# Varying an antibody against a carboxymuconolactone decarboxylase-like protein

The surface this antibody covers is mostly helical, with loops alongside, and mixes charged, polar and hydrophobic side chains. It belongs to a carboxymuconolactone decarboxylase-like domain-containing protein from Alphaproteobacteria.

Target sequence: MALKKEDPAFQAGREMRKQLFGAGSIERLDAADDFHEPLENYVTAACFGETWTRPGLTLRERSLITMAICAALNRHTPLKRLVKCAVQNGATKEDIREVLLQTTLYIGVAGGVESWGLAAEALKEIDAY

Starting antibody Fv: VH: QVQLVQSGAEVKKPGASVKVSCKASGYTLSFGTLNWVRQAPGQGLEWMGDIFLVLNEKQYDKKFQGRVTMTRDTSISTAYMELSRLRSDDTAVYYCARITLDTRTGELEEVWGQGTTVTVSS VL: DIQMTQSPSFLSASVGDRVTITCRASQGIGNSLAWYQQKPEKAPKRLIYAASKLDSGVPSRFSGSGSGTEFTLTISSLQPEDFATYYCQQDSGTRWTFGQGTKLEIK

In silico complex, binder last:
């Protein structure tokens, strides 16, 4: 079920997406076809509009937590995206490395090694390695 | 206190290029969006383009596509706007303006450089 | 492309007057509109963003309203330091678009 685009949560989420991921993210949102539109609207409103806007954690903390979850669940494309998002929100290379180290302790070496490789790729792509 | 400090005034001949720098003090220029805006004498504000700093993603207004290049060097907290094949109607004050999201308050912060006067004359 | 049209282009008013400047977008932009003040030989200063949110340090005599395609900047009691040019600006899409400006002259 997609929220209406005039919904305050959707408007807040659209702005959050723009600030976290840049103009390209909202271009993709605005160009969504009828198959993708319900998902794009739901994610924009519920995730970015209602959750990422909450004051209880900083955007840096939310980025690092979400990055760790993506690493743990082997979500490769979202992991690279969230590493870049963490840098956008003020995380250092060292912060990211510490989170990956912590995550590796609990998901095992095989998952950790892959996640470190993907994080290194993401950092190189944005000149933050 | 965060400031954007731009390079000094330039005088150029038609056909030359100019490269204006915009240096951040107070924190790194590795995130946020940096906009370039110009203003010809007696005229309004004209957006030239921007760079989404973390991704190094650029977009240029179609009027300047092919003549403008926007870059950043995060190691020295400096961004650049280069305009080539200058014409007399490129005479203007060029501003950089940075938009950042305050990660504590969620508010959009905006800081402008002082402007760089570029004069193109024969 | 979204076009922004300001009205009026020039305005003369006295200290204490209520002043209204309007801005019209060529298509709906939600509340993604900012108002700027620019004094001679200075960089623009943002006064209002998101159509109605007052920027930090901006006097309460300034206010913004509107949504969609029609927006208004109001100065409730004009002061001598408010002599400037005012611009509206949209950022709802991937780019900034400025109105042509309104020059406010104080008599």
């Amino acid at each position: 079920m997609a929220l209406k685009k005039e919904d305050p949560a959707f408007q807040a989420g659209r702005e959050m997406r723009k600030q976290l991921f840049g103009a390209g993210s909202i271009e993709r949102l605005d160009a969504a076809d009828d198959f993708h539109e319900p998902l794009e609207n739901y994610v924009t409103a519920a995730c970015f509009g209602e959750t990422w806007t909450r004051p209880g954690l900083t955007l840096r903390e939310r980025s690092l937590i979400t990055m760790a979850i993506c690493a743990a669940l082997n979500r490769h494309t979202p992991l690279k995206r969230l590493v870049k998002c963490a840098v956008q929100n003020g995380a250092t290379k060292e912060d990211i490395r510490e989170v990956l180290l912590q995550t590796t302790l609990y998901i095992g070496v095989a998952g950790g090694v892959e996640s470190w490789g993907l994080a290194a790729e993401a950092l190189k792509e944005i000149d933050a390695y | 206190q965060v400031q954007l400090v731009q390079s000094g005034a330039e005088v150029k001949k038609p056909g030359a290029s100019v490269k204006v720098s915009c240096k951040a003090s107070g924190y790194t220029l590795s995130f946020g969006t940096l906009n370039w805006v110009r203003q010809a004498p007696g005229q309004g504000l004209e957006w030239m383009g921007d760079i989404f700093l973390v991704l190094n993603e650029k977009q240029y207004d179609k009027k300047f596509q092919g003549r403008v290049t926007m870059t950043r060097d995060t190691s020295i907290s400096t961004a650049y706007m280069e305009l080539s094949r200058l014409r007399s109607d490129d005479t203007a004050v060029y501003y950089c303006a940075r938009i950042t999201l305050d990660t504590r308050t969620g508010e959009l912060e905006e800081v402008w450089g002082q402007g760089t006067t570029v004069t193109v004359s024969s | 492309d979204i076009q922004m049209t300001q009205s009026p282009s020039f305005l003369s008013a006295s200290v204490g007057d209520r002043v209204t400047i309007t801005c019209r977008a060529s298509q709906g932009i939600g509340n993604s509109l900012a108002w700027y003040q620019q004094k001679p030989e200075k960089a623009p200063k943002r006064l209002i963003y998101a159509a109605s949110k007052l920027d930090s340090g901006v006097p309460s005599r300034f206010s913004g309203s509107g949504s969609g395609t029609e927006f208004t900047l109001t100065i409730s009691s004009l002061q001598p330091e408010d002599f400037a040019t005012y611009y509206c600006q949209q950022d709802s899409g991937t780019r900034w678009t400025f109105g042509q400006g309104t020059k406010l002259e104080i008599k």

Antibody residues are marked HC (heavy chain) or LC (light chain), and numbering runs sequentially along each chain. All structures and outcomes here are computed predictions about the interface, not measurements. Each round modifies the baseline, the best design so far, and is compared with it.

## Round 1: LC Thr94Lys

LC Thr94, in CDR-L3, rests against target Ala23 and Glu27. What does a positively charged lysine do here?

Result: It is predicted to diminish binding sharply, so threonine stays. No reliable pose emerges, but lysine may be too long for this spot, despite the nearby negative charge.

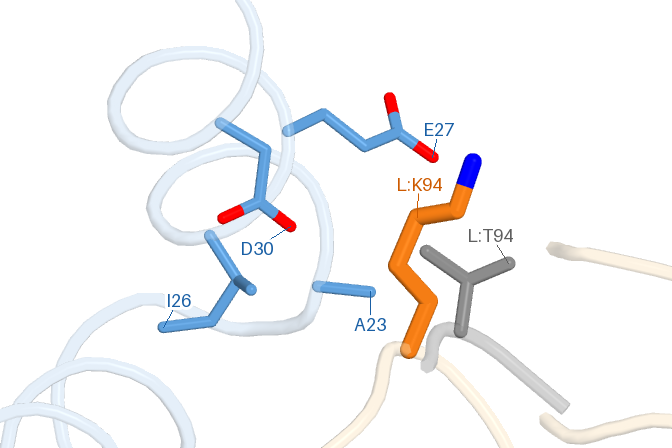
LC Thr94Lys, with the old side chain gray, the new one orange, and target Ala23, Ile26, Glu27 and Asp30 blue. Each close-up shows one of several predicted models, with close polar atoms joined by dashes; the text counts only contacts that most of the models share.

## Round 2: HC Val54His and HC Thr103Val

HC Val54, in CDR-H2, contacts target Val87 and Gln88, while HC Thr103, in CDR-H3, grazes target Thr58, Leu59 and Asn89. How do histidine and valine fare in their places?

Result: The pair comes out far behind in the prediction and is dropped. The modelled complex is uncertain, and neither substitution can be blamed individually.

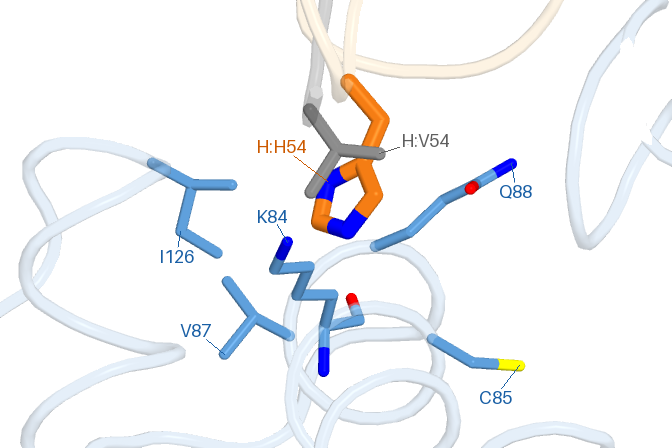
HC Val54His near target Lys84, Val87, Gln88 and Ile126.

## Round 3: HC Gln59Glu and LC Asp91Glu

HC Gln59, in CDR-H2, brushes target Ala23, and LC Asp91, in CDR-L3, makes a backbone hydrogen bond to target Lys18. What if both become glutamate?

Result: Together they are predicted to be deleterious, and the baseline stands. Added negative charge or extra length could be responsible, but there is no dependable structure to consult.

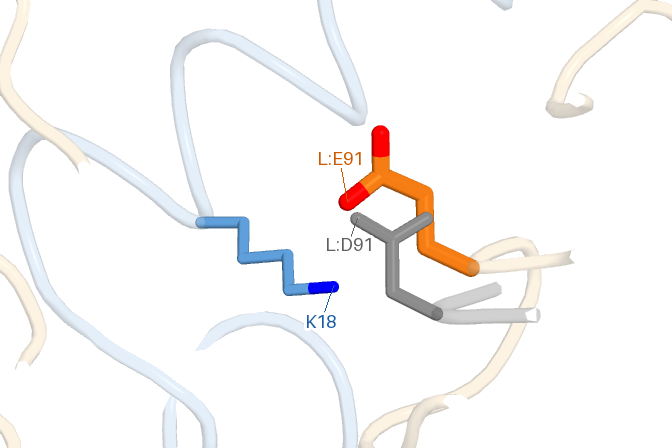
LC Asp91Glu beside target Lys18.

## Round 4: HC Arg104Leu

HC Arg104, in CDR-H3, has no consistent contact with the target. Does trading its charge for a hydrophobic side chain matter?

Result: The substitution is predicted to be neutral, and arginine remains. Leucine only skims target Thr58, probably burying too little surface to count.

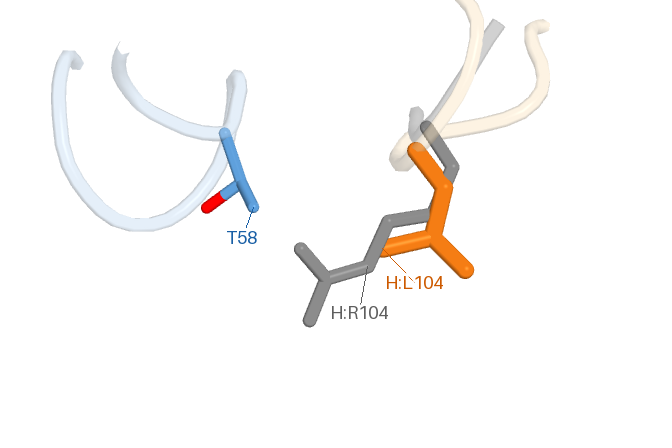
HC Arg104Leu beside target Thr58.

## Round 5: HC Val54Ser

HC Val54 lies against target Val87 and Gln88. What happens with a small, polar serine there?

Result: Serine is predicted to be very damaging and is discarded. Its placement is unclear, though the loss of nonpolar contact is a likely cause.

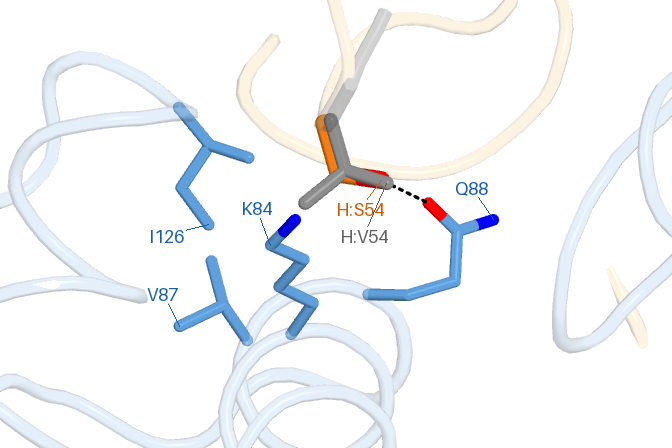
HC Val54Ser with target Lys84, Val87, Gln88 and Ile126.

## Round 6: HC Leu55Val

Next along CDR-H2, HC Leu55 leans on target Lys84. How does the shorter valine compare?

Result: Valine comes out behind in the prediction, so leucine stays. The new contacts cannot be assigned with confidence, but leucine's length may be needed to reach the hydrocarbon stem of the lysine.

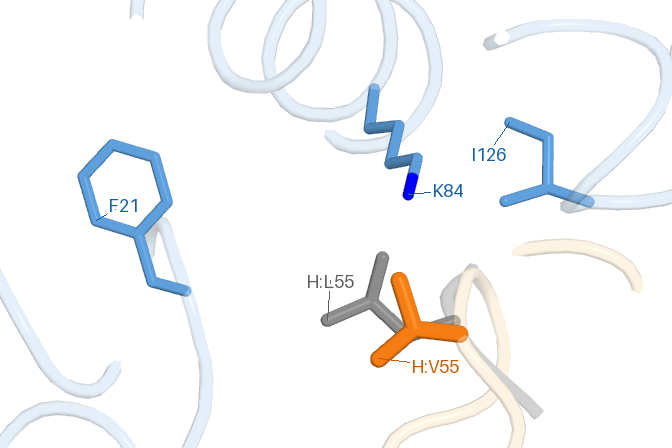
HC Leu55Val with target Phe21, Lys84 and Ile126.

## Round 7: HC Gly32Leu

HC Gly32, in CDR-H1, hydrogen-bonds through its backbone to target Gln88. What follows from giving it a side chain?

Result: Predicted binding falls steeply, and glycine is retained. The complex has no trustworthy pose; plausibly, leucine crowds a place where the backbone must approach the target closely.

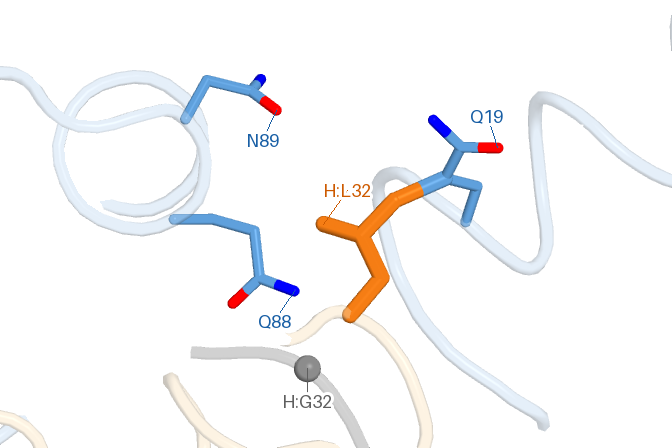
HC Gly32Leu near target Gln19, Gln88 and Asn89.

## Round 8: HC Thr103Ser

HC Thr103 makes only glancing contact with target Thr58, Leu59 and Asn89. What is the effect of removing its methyl group while keeping the hydroxyl?

Result: Serine is predicted to boost binding and joins the baseline. It forms a backbone-to-backbone hydrogen bond with target Leu59, and elsewhere LC Thr94 gains contact with target Ile26. Losing the branch may let CDR-H3 settle close enough for the backbones to pair.

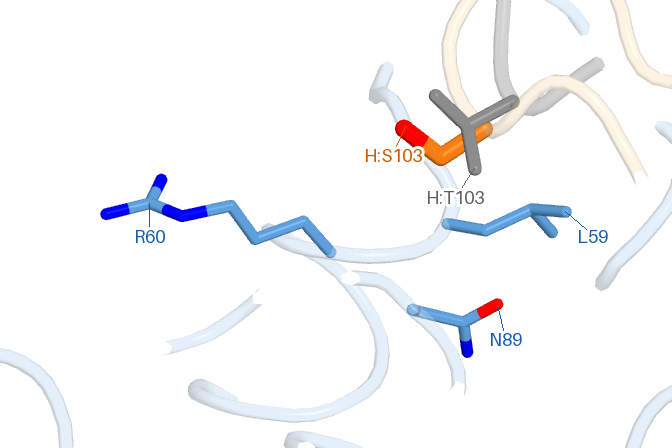
HC Thr103Ser with target Leu59, Arg60 and Asn89.

## Round 9: LC Ser92Tyr

LC Ser92, in CDR-L3, makes a backbone hydrogen bond to target Arg14. How does a large aromatic ring fare here?

Result: Tyrosine comes out ahead in the prediction and is carried forward. It keeps the hydrogen bond and also lies against target Arg14, while HC Leu108 picks up contact with target Glu15. A ring offers arginine a broad surface to rest on, which may explain the gain.

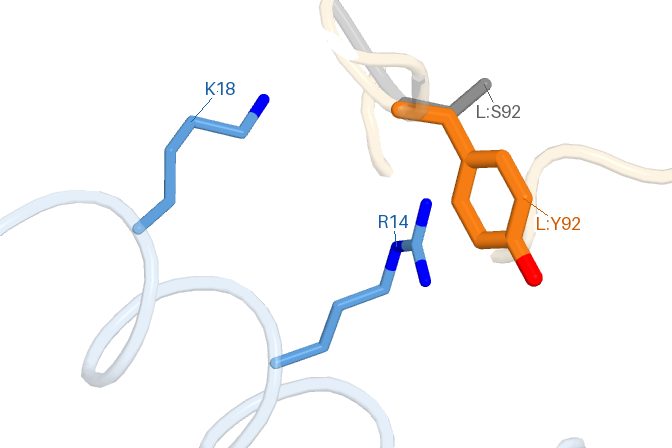
LC Ser92Tyr beside target Arg14 and Lys18.

## Round 10: LC Tyr92Glu

LC Tyr92 now meets target Arg14 with both backbone and side chain. What if a negative charge replaces the ring?

Result: Glutamate is predicted to diminish binding, so tyrosine stays. The backbone bond survives and a salt bridge to target Arg14 forms, but the packing disappears, as does a backbone hydrogen bond from LC Asn31 to target Gln11. Charge pairing apparently does not repay those losses.

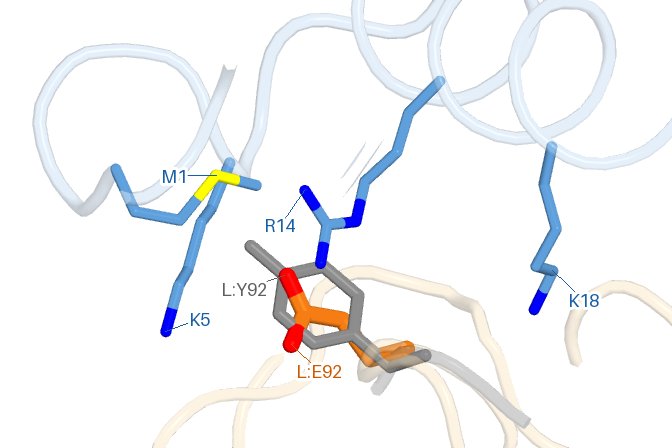
LC Tyr92Glu with target Met1, Lys5, Arg14 and Lys18.

## Round 11: HC Ile99Thr

HC Ile99, in CDR-H3, lightly touches target Gln19. Does a smaller, more polar residue make a difference?

Result: Threonine is predicted to be tolerated without benefit, and the baseline is unchanged. Its contact with target Gln19 is equally faint. HC Leu108 loses contact with target Glu15, and LC Asn31 its bond to target Gln11, at no evident cost.

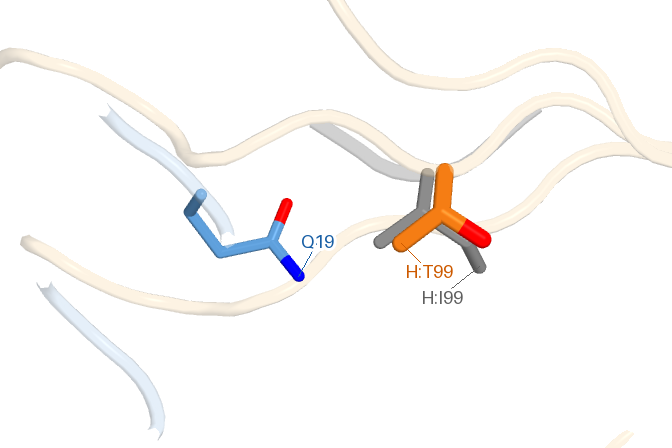
HC Ile99Thr beside target Gln19.

## Round 12: HC Val54Leu

In the current baseline, HC Val54 nestles against target Val87, Gln88 and Ile126. What does a longer hydrophobic side chain do?

Result: The two come out level in the prediction, and valine is kept. Leucine still reaches target Gln88 and Ile126, exchanging Val87 for Lys84. Set beside the serine variant, this suggests that nonpolar bulk matters more than exact shape.

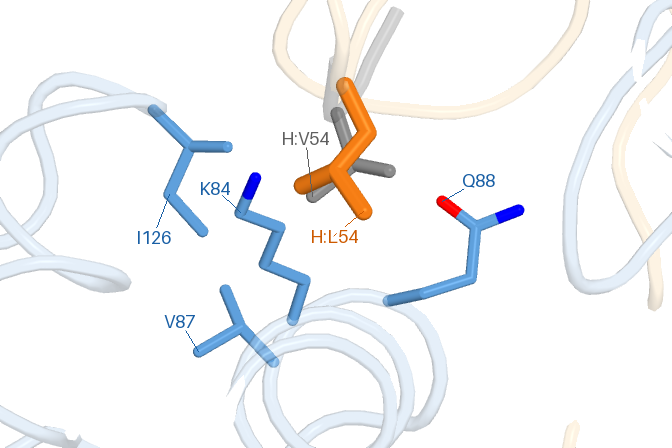
HC Val54Leu with target Lys84, Val87, Gln88 and Ile126.

## Round 13: HC Phe52Ser

HC Phe52, in CDR-H2, spans target Gln19, Phe21, Gly22 and Gln88. How does the design respond to serine here?

Result: The substitution is predicted to be highly deleterious and is rejected. No clear binding arrangement emerges, perhaps because the ring that bridges separate stretches of the target is gone.

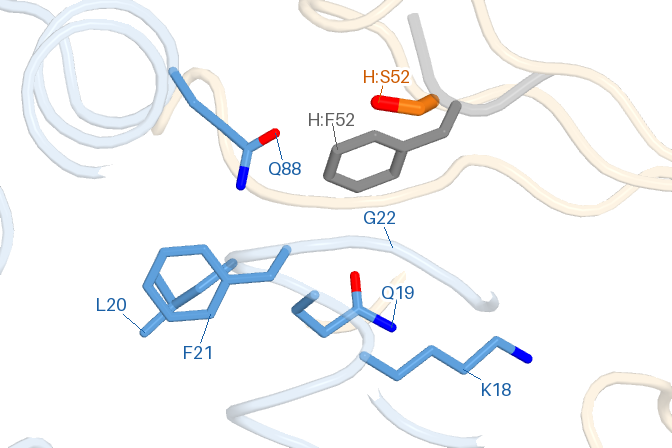
HC Phe52Ser near target Gln19, Phe21, Gly22 and Gln88.

## Round 14: HC Phe52Thr

Threonine is a little larger than serine. How does it do in place of HC Phe52, against target Gln19, Phe21, Gly22 and Gln88?

Result: It too comes out far behind in the prediction, with its pose unresolved, and phenylalanine remains. Neither small polar residue seems able to fill the ring's space.

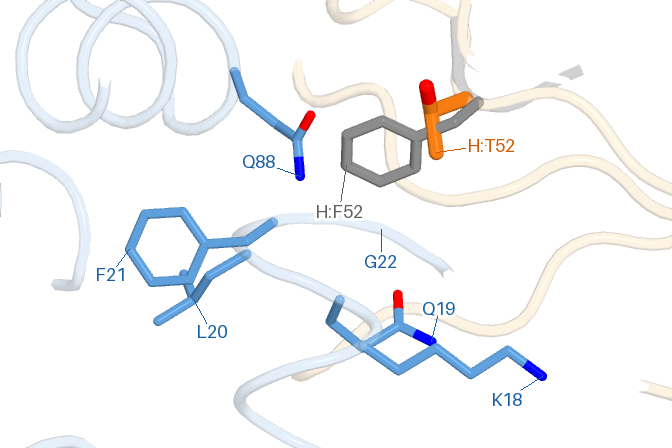
HC Phe52Thr near target Gln19, Phe21, Gly22 and Gln88.

## Round 15: LC Tyr92Phe

LC Tyr92 rests on target Arg14 and bonds to it through the backbone. Does the tyrosine hydroxyl matter?

Result: Removing it is predicted to be neutral, so the baseline keeps tyrosine. Phenylalanine preserves both interactions, pointing to the ring as the useful feature. The bond from LC Asn31 to target Gln11 disappears here too, so that loss alone is unlikely to explain the glutamate outcome.

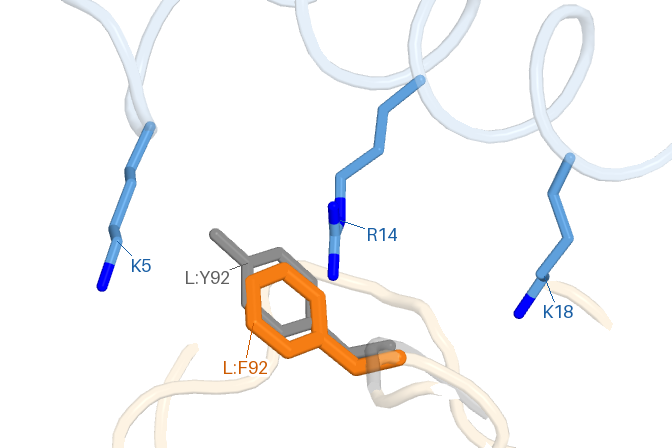
LC Tyr92Phe with target Lys5, Arg14 and Lys18.

## Round 16: HC Phe31Thr

HC Phe31, in CDR-H1, sits against target Gln88. What happens when this ring gives way to threonine?

Result: The substitution is predicted to be advantageous and enters the baseline. Threonine touches the same glutamine, so the contacts do not explain the gain.

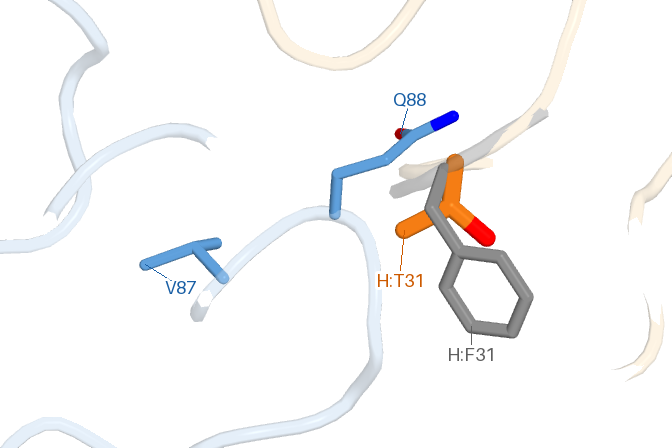
HC Phe31Thr beside target Val87 and Gln88.

## Round 17: HC Gly106Arg and LC Gly93Ser

HC Gly106, in CDR-H3, makes no lasting target contact, while LC Gly93, in CDR-L3, has a backbone hydrogen bond to target Lys18. What if both gain side chains?

Result: The pair is predicted to be beneficial, and both are kept. HC Arg106 reaches target Thr53 and Leu59, whereas LC Ser93 gives up the hydrogen bond and merely brushes target Arg14.

Elsewhere, HC Arg104 settles on target Thr58 and LC Asp91 gains a salt bridge to target Lys18, while HC Leu108 and LC Thr94 lose contact with target Glu15 and Glu27, respectively. Wider coverage by CDR-H3 may contribute, but the effects of the two substitutions cannot be separated.

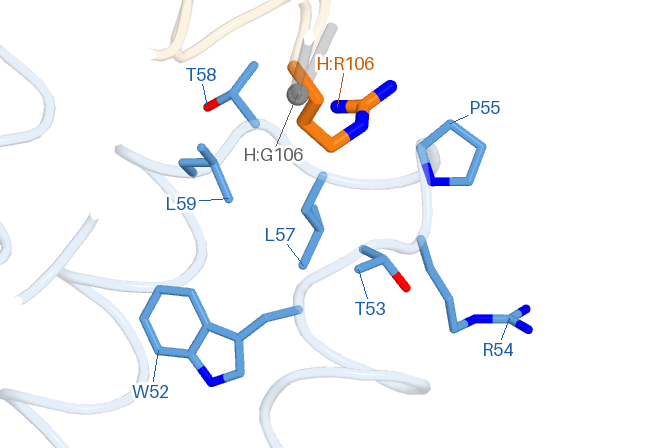
HC Gly106Arg with the target stretch from Trp52 to Leu59, including Thr53 and Thr58.

## The overall best design

The best design carries HC Phe31Thr, HC Thr103Ser, HC Gly106Arg, LC Ser92Tyr and LC Gly93Ser. It comes out far ahead of the start in the prediction, with a confidently modelled interface.

Its sequence: VH: QVQLVQSGAEVKKPGASVKVSCKASGYTLSTGTLNWVRQAPGQGLEWMGDIFLVLNEKQYDKKFQGRVTMTRDTSISTAYMELSRLRSDDTAVYYCARITLDSRTRELEEVWGQGTTVTVSS VL: DIQMTQSPSFLSASVGDRVTITCRASQGIGNSLAWYQQKPEKAPKRLIYAASKLDSGVPSRFSGSGSGTEFTLTISSLQPEDFATYYCQQDYSTRWTFGQGTKLEIK

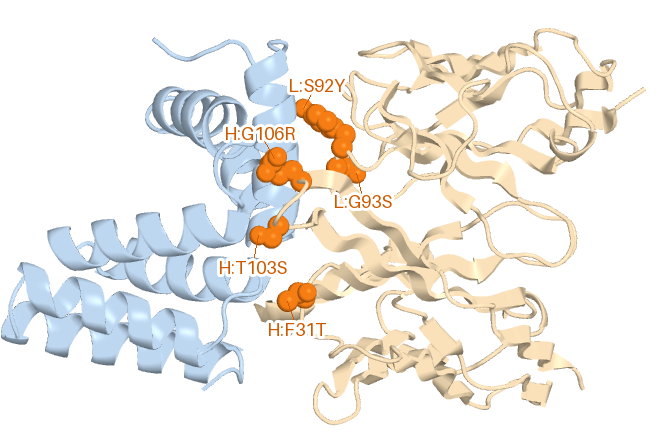
The whole complex, with the target pale blue, the antibody pale orange and side chains that differ from the start as orange spheres.

## What this target wants from a binder

Around target Gln88, the predictions favor a close, largely hydrophobic fit. That means the ring of HC Phe52 reaching across to target Phe21 and Gly22, valine or leucine at HC 54, and leucine at HC 55 against target Lys84. Nearby, they prefer glycine at HC 32 and threonine over phenylalanine at HC 31.

At target Leu59, they favor a small serine at HC 103 that pairs backbone to backbone. Arginine at HC 106 extends that patch, though it is supported only in combination with LC Ser93. On the light chain, an aromatic ring at LC 92 suits target Arg14, and LC Thr94 fits against target Ala23 and Ile26.

The predictions argue against small polar residues at HC 52 and HC 54, a shorter side chain at HC 55, and bulk at HC 32. They also caution against choosing by charge alone: lysine at LC 94 and glutamate at LC 92 each have an oppositely charged target neighbor, yet both are predicted to diminish binding.